Reshaping a nanobody against a Lentisphaerota carrier domain

The surface this nanobody covers is a helical face and its neighboring loops on a carrier domain-containing protein from Lentisphaerota. Hydrophobic side chains lie there among serines and a few charged residues.

The target sequence is: MENPTADQVKAWLLEEISAITGTDAKLIDPSHSLSQNGISSMGFVELLIGISREFKIELLNSELSASDVASIDAFAAKIARTGS

The starting nanobody is: QVQLQESGGGLVQAGGSLRLSCAASRSLSSLLNVNWYRQPPGMQRELVATIVLGVLTFYADSVKGRFTISRDRARNTVYLQMNSLKPEDTGVYYCNAQRYDRETGEFIDYWGQGTQVTVSS

Co-folded model of the target and the binder:
Amino acid sequence: MENPTADQVKAWLLEEISAITGTDAKLIDPSHSLSQNGISSMGFVELLIGISREFKIELLNSELSASDVASIDAFAAKIARTGS
Amino acid sequence: QVQLQESGGGLVQAGGSLRLSCAASRSLSSLLNVNWYRQPPGMQRELVATIVLGVLTFYADSVKGRFTISRDRARNTVYLQMNSLKPEDTGVYYCNAQRYDRETGEFIDYWGQGTQVTVSS
């Protein structure tokens, strides 16, 4: 997916986190961080690989800040900005 | 090739604090994660703390609230701050970093030589 909106990225993230954690996507709170929603370190690595594949971006080459990962909403916005 | 060098280990009384350092020979921004493992006497090596992309941190249940992993990008160093140390925290502490190779789909591990932490009662 190229040039995704933050909302498109958010929807994709919620489904991926649901698959990784086994949590119903409706129970995932996008105002909370990945760890607050139950993502482990291994789960986050899986998510990063999926993001690279889906959105054709390399987050390892991007500057991430603590605010970028403070919530799923913030993370989706960061991914959308990096992909455009 | 990344080289990792641990320092900051030593002997400390229970309840004390230590800060371990892991200095990398190359920029930490090329690494997916940096991990601290420990090997208690006569036991298997166990994961203690992880920092992913320099921002997202994870801890073993046995150290949550007492240990803090952090990254200093300018010094190219990852720290493990260990507070409220207990005798069961005794062991050799290893720094490990991983790079993900998108071409092969494989992780490449780099290990330090370890630094001894001894907590006396």

All structures and outcomes here are computed predictions, judged at the interface, and none is measured. Numbering runs sequentially along each chain, without an antibody scheme. Each design is made from and compared with the best so far, called the parent. Every substitution is in the binder, mostly in or near its three binding loops, CDR1, CDR2 and CDR3.

What happens on changing phenylalanine 58 to aspartate in CDR2 and arginine 102 to leucine in CDR3? Predicted affinity rises, and this design becomes the parent. Phe58 rested against the target's Ser40 and Ser41, whereas Asp58 hydrogen-bonds to both the side chain and backbone of Ser41, a natural role for a carboxylate. Arg102 gives up a hydrogen bond to target Ser52 and a salt bridge to target Glu58, and Leu102 instead lies against Ser52 and Leu60. The binder's Val52 and Val55 also gain contacts, though its Leu32 loses one. Either substitution could be responsible for the improvement.

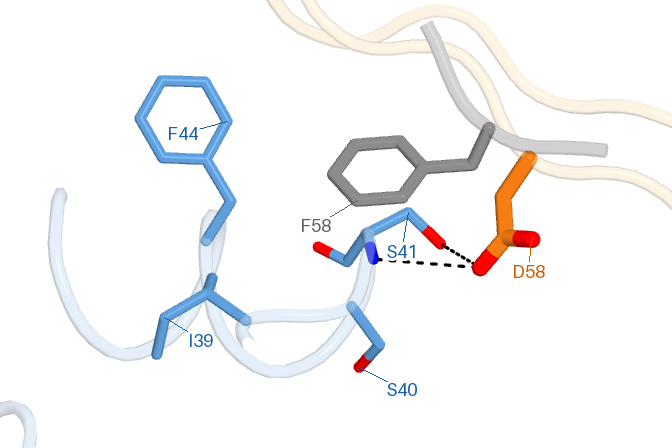
Phenylalanine 58 to aspartate near target Ser40 and Ser41, with the old side chain gray, the new one orange and target residues blue. Each close-up shows one of several predicted models, with close polar atoms joined by dashes; the discussion ignores those that don't recur across predictions.

How does the binder fare with leucine 32 to arginine in CDR1 and tyrosine 100 to tryptophan in CDR3? It is far inferior by the score. Leu32 touched the target's Val45, while Tyr100 met Ile49 and Leu60 and hydrogen-bonded to Arg53. The new design cannot be placed reliably. A charge beside a hydrophobic patch and a larger ring lacking the hydroxyl are both plausible causes.

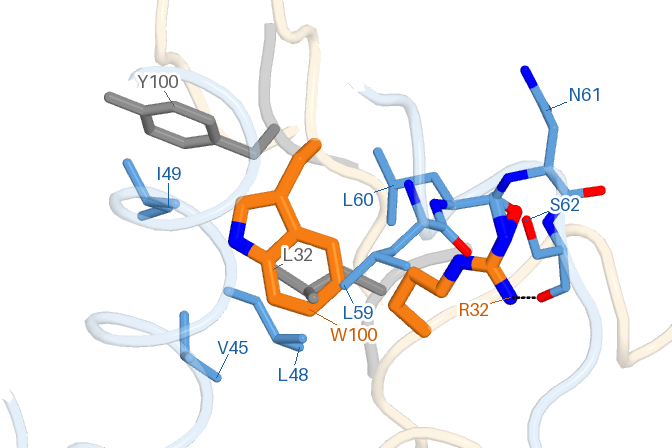
Tyrosine 100 to tryptophan and leucine 32 to arginine, with target Val45, Ile49 and Leu60.

What about tyrosine 100 to glutamine alone? Predicted affinity falls sharply, and the binding position is again uncertain. Glutamine can form hydrogen bonds but has no ring to lay against the target's Ile49 and Leu60. The site probably favors tyrosine's particular combination of a flat face and a polar tip.

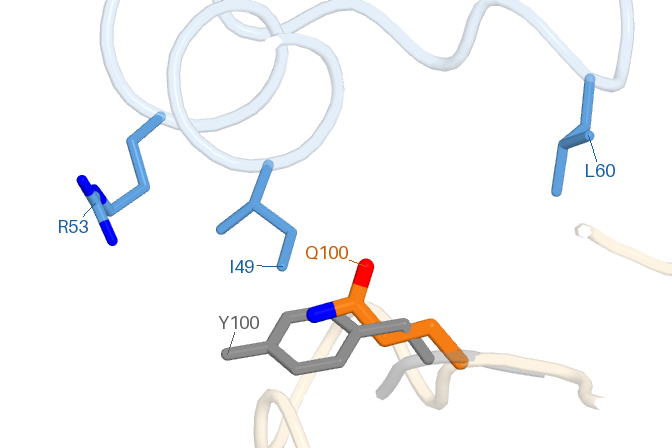
Tyrosine 100 to glutamine, with target Ile49, Arg53 and Leu60.

What does valine 52 to isoleucine do in CDR2? The design is inferior by the score. Both side chains contact the target's Ser41, Phe44 and Val45, so the contacts do not explain the loss. Isoleucine is one carbon larger, and the space may already be full.

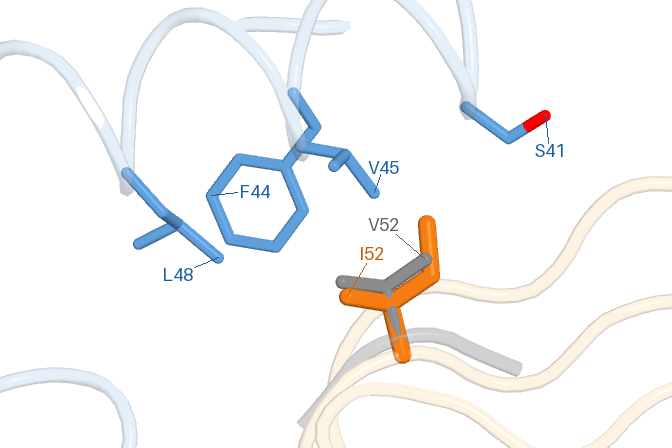
Valine 52 to isoleucine, with target Ser41, Phe44 and Val45.

Suppose valine 55 to tyrosine in CDR2 accompanies tyrosine 100 to glutamine: what follows? Predicted affinity falls a long way. Val55 nestled among the target's Phe44, Leu64, Ser65 and Val69, and the variant has no dependable placement. Tyrosine might be too large there, but Gln100 caused a similar loss alone, so Tyr55 cannot be judged.

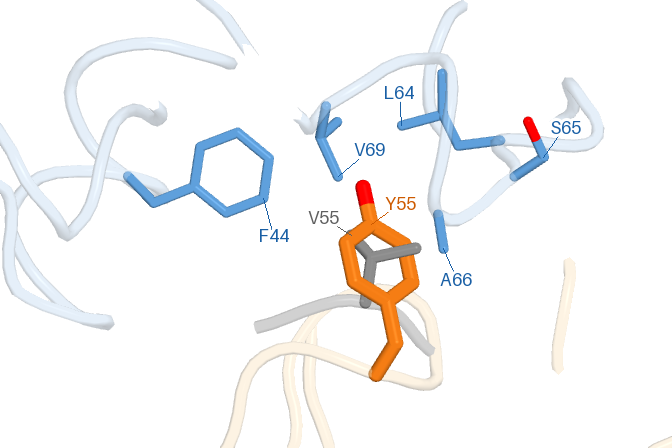
Valine 55 to tyrosine, with target Phe44, Leu64, Ser65 and Val69.

How does aspartate 58 to serine compare? It is inferior by the score. Asp58 made hydrogen bonds to the target's Ser41, and with serine the model no longer settles on a binding position. Serine may be too short to reach a neighbor that both aspartate and the original phenylalanine could touch.

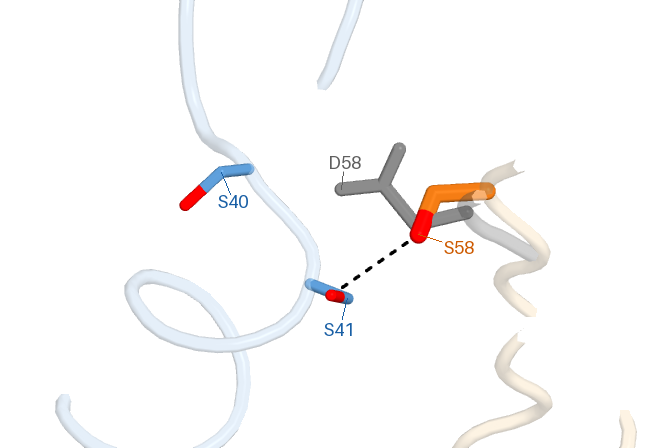
Aspartate 58 to serine, with target Ser40 and Ser41.

What comes of pairing leucine 32 to proline with valine 55 to isoleucine? The result is a steep fall in predicted affinity. Leu32 met the target's Val45 and Val55 sat by Phe44 and Leu64, but the new contacts cannot be read with confidence. Proline could distort CDR1, or isoleucine could crowd its site, and this design does not separate the two.

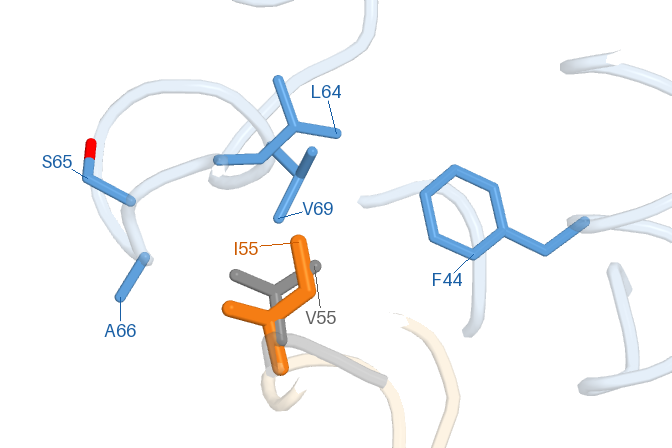
Valine 55 to isoleucine, with target Phe44, Leu64 and Val69.

And leucine 56 to aspartate, in CDR2? By the score it is greatly inferior, with no trustworthy model of the complex. Leu56 lay against the target's Ser41 and Phe44. Aspartate offers less nonpolar surface and brings a charge beside an aromatic ring, where shedding water is likely to be costly.

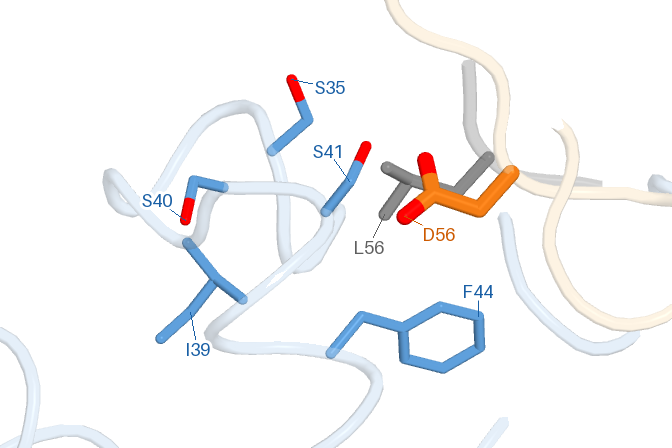
Leucine 56 to aspartate, with target Ser41 and Phe44.

What is the effect of leucine 53 to glycine, also in CDR2? Predicted affinity rises greatly, making this the new parent. Leu53 pressed against the target's Leu48 and Leu64, which glycine only grazes. Elsewhere, the binder's Leu32 gains contact with Leu48 and Ile49, and its Phe107 with Ile49, although Asp58 loosens from Ser41. Removing the side chain may let the other loops settle closer, or glycine may allow a more comfortable backbone turn. A residue can touch the target and still be worth removing.

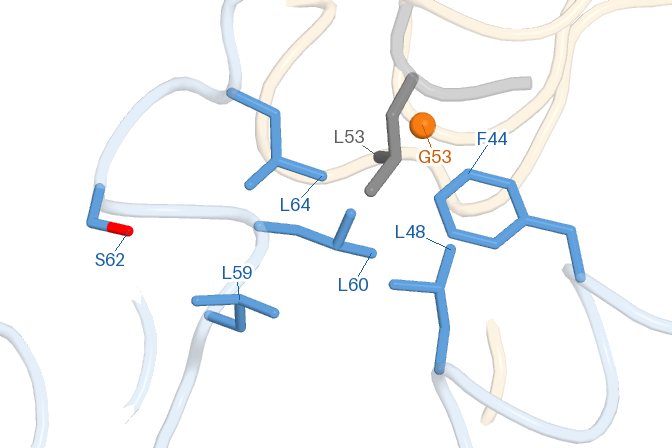
Leucine 53 to glycine, with target Phe44, Leu48, Leu60 and Leu64.

With Gly53 in place, how does valine 52 to isoleucine fare? It is far inferior by the score. The side chain keeps the same target neighbors, Ser41, Phe44 and Val45, and the binder's Asp58 even regains a hydrogen bond to Ser41. The contacts offer no explanation, but a loss in two different parents suggests a close fit around valine.

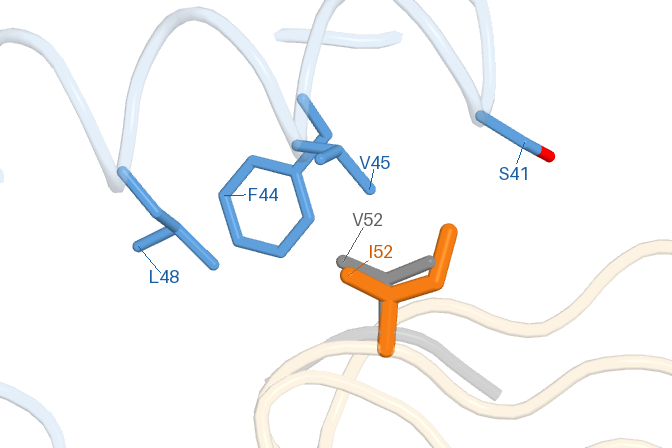
Valine 52 to isoleucine in the Gly53 parent, with target Ser41, Phe44 and Val45.

What if leucine 56 to tyrosine is combined with aspartate 58 to asparagine? Predicted affinity falls heavily, and the binder's placement becomes unreliable. Leu56 covered the target's Ser41 and Phe44, while Asp58 only brushed Ser41 in this parent. The bulkier ring may fit poorly, though the lost charge at 58 could also matter.

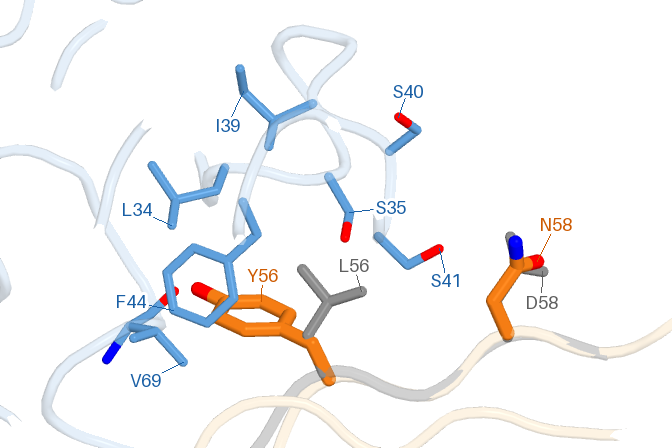
Leucine 56 to tyrosine and aspartate 58 to asparagine, laid onto the parent's pose, with target Ser41 and Phe44.

Where do valine 52 to isoleucine and aspartate 58 to phenylalanine lead? They give a much inferior design by the score. Ile52 loses the target's Val45, while Phe58 lies against Ser40 and Ser41. The binder's Gly53 gains a backbone hydrogen bond to Leu64 and its Arg71 a salt bridge to Glu63, but its Leu32 and Val55 lose hydrophobic contacts. The new polar links apparently do not compensate. Since Ile52 is costly alone, the effect of Phe58 is unclear.

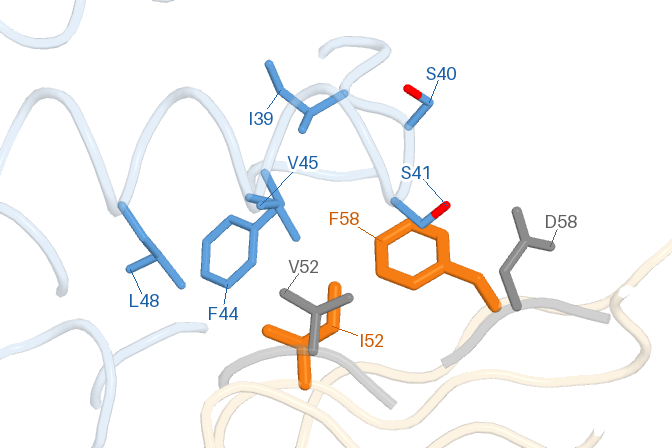
Valine 52 to isoleucine and aspartate 58 to phenylalanine, with target Ser40, Ser41, Phe44 and Val45.

How do serine 29 to asparagine in CDR1 and leucine 56 to histidine perform together? Predicted affinity falls markedly. Position 29 stays at the fringe, near the target's Asn61. His56 keeps Phe44, trades Ser41 for Ser40 and hydrogen-bonds to the backbone of Ile39, while the binder's Leu32 loses Ile49. The more polar ring at 56 is the likelier cause, given its closer involvement, but it is not tested alone.

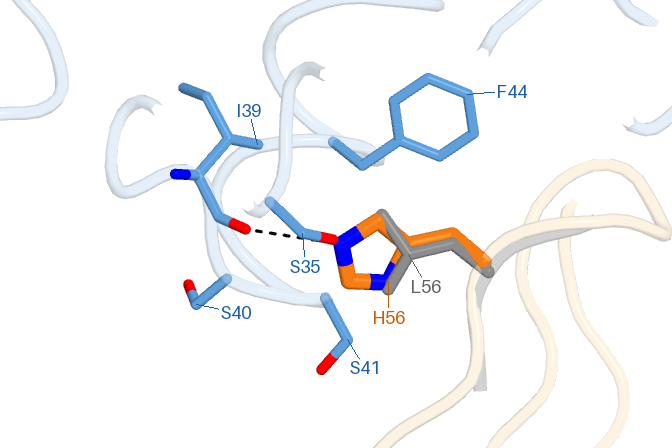
Leucine 56 to histidine, with target Ile39, Ser40 and Phe44.

What results from glycine 53 to leucine together with phenylalanine 107 to leucine in CDR3? The score marks it as far inferior. Leu53 again meets the target's Leu48, Leu60 and Leu64. Phe107 spanned Val45 and Ile49, but the smaller leucine reaches only Ile49. The binder's Asn33 and Tyr100 each pick up a contact. Undoing the favorable glycine could account for the loss, so the cost of Leu107 remains unknown.

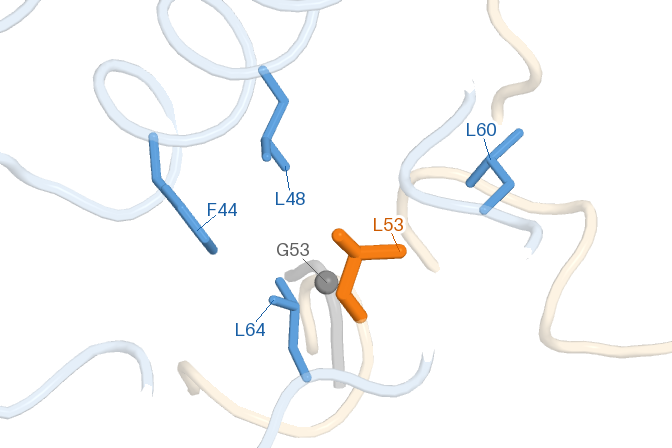
Glycine 53 to leucine, with target Leu48, Leu60 and Leu64.

What does reversing a CDR3 charge, glutamate 103 to arginine, do? Predicted affinity is essentially unchanged, and the parent is kept. Neither side chain holds a lasting contact with the target, so this position probably faces solvent, where either charge is comfortable.

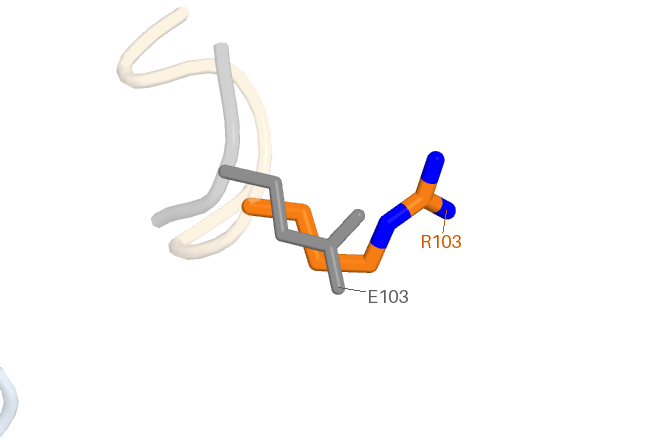
Glutamate 103 to arginine, with no target residue close enough to draw.

What about asparagine 33 to proline, at the end of CDR1? It proves far inferior by the score, and no reliable binding position emerges. Asn33 only skimmed the target's Val45, so lost contact seems an insufficient reason. Proline restricts the backbone and removes its amide hydrogen, which may disturb the support for the neighboring Leu32.

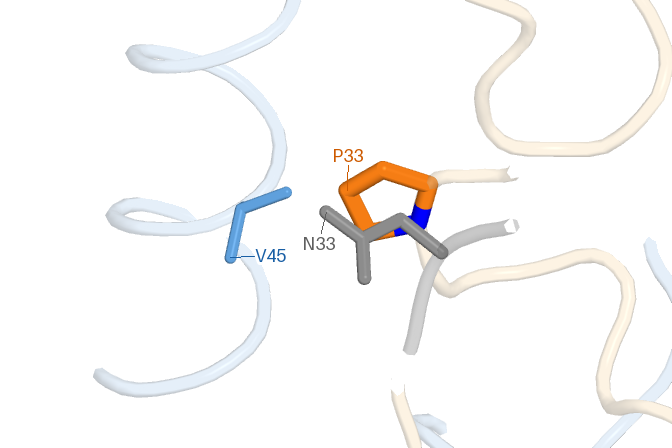
Asparagine 33 to proline, with target Val45.

Does it matter if valine 52 to isoleucine comes with leucine 56 to alanine? Predicted affinity falls substantially. Ile52 keeps valine's neighbors, while Ala56 retains the target's Phe44 but no longer reaches Ser41. The binder's Asp58 tightens on Ser41 and its Leu32 loses Ile49. Trimming 56 does not rescue Ile52, and alanine's own share of the loss is uncertain.

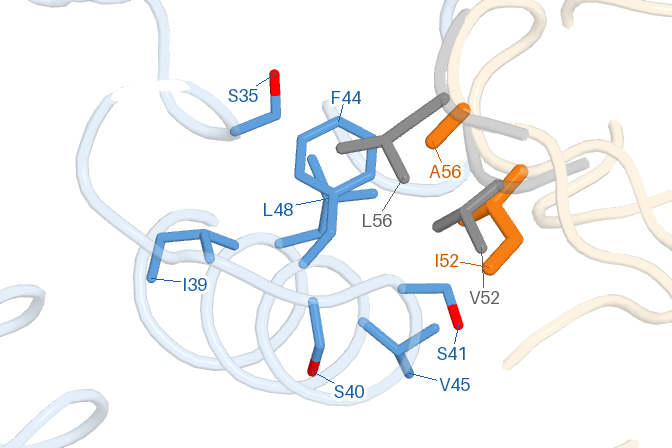
Valine 52 to isoleucine and leucine 56 to alanine, with target Ser41, Phe44 and Val45.

How does leucine 56 to serine do by itself? By the score, it is far inferior. Serine still touches the target's Phe44 but loses Ser41, and the binder shifts position. With the aspartate result, this suggests that leucine's size and hydrophobicity help seat CDR2, which also fits the paired designs carrying tyrosine, histidine or alanine.

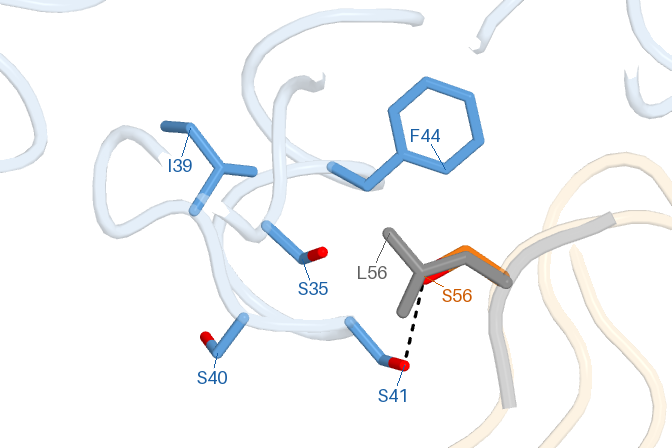
Leucine 56 to serine, with target Ser41 and Phe44.

What follows from leucine 31 to phenylalanine in CDR1 and leucine 102 to tyrosine? Predicted affinity rises, and both substitutions are kept. Position 31 makes only glancing contact with the target's Leu60 either way. Leu102 lay against target Ser52 and Arg53, whereas Tyr102 meets Ile49 and Ser52 and hydrogen-bonds to that serine. The binder's Leu32 loses Val45. Tyrosine's ring and hydroxyl suit this mixed surface and may explain the gain, though Phe31 could contribute.

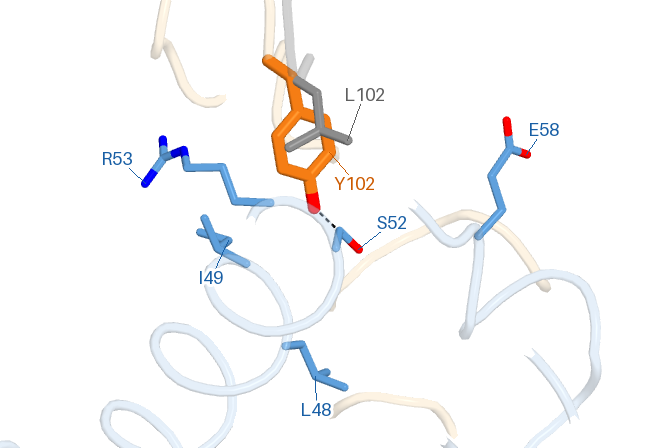
Leucine 102 to tyrosine, with target Leu48, Ile49, Ser52 and Arg53.

This design is the best overall, far superior to the start by the score and with a confidently modelled interface. It differs from the start by Phe31, Gly53, Asp58 and Tyr102.

Its sequence is: QVQLQESGGGLVQAGGSLRLSCAASRSLSSFLNVNWYRQPPGMQRELVATIVGGVLTDYADSVKGRFTISRDRARNTVYLQMNSLKPEDTGVYYCNAQRYDYETGEFIDYWGQGTQVTVSS

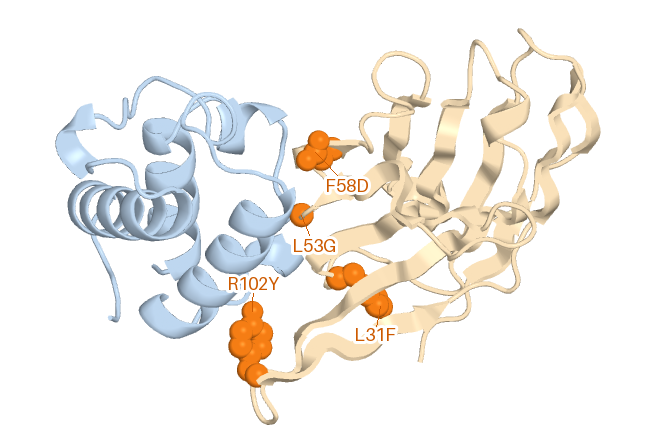
The final complex, with the target pale blue, the binder pale orange and the side chains that differ from the start as orange spheres.

The predictions favor a binder that covers the target's hydrophobic center with closely fitted side chains. In CDR2, Val52, Val55 and Leu56 surround target Phe44, with glycine preferred to leucine at 53. The binder's Leu32 covers Leu48 and Ile49, and its Phe107 covers Val45 and Ile49, although positions 32, 55 and 107 are never changed alone.

At the edges, the predictions favor side chains that both touch and hydrogen-bond: Asp58 at target Ser41, Tyr100 at target Ile49 and Arg53, and, less certainly, Tyr102 at target Ile49 and Ser52. The binder's framework Arg73 also reaches Glu63 and the backbone of Leu64, while position 103 accepts either charge. The predictions disfavor isoleucine at binder position 52, small polar or acidic residues at 56, serine at 58, glutamine at 100 and proline at 33. An added hydrogen bond or salt bridge is not expected to make up for a poorer fit over the hydrophobic center.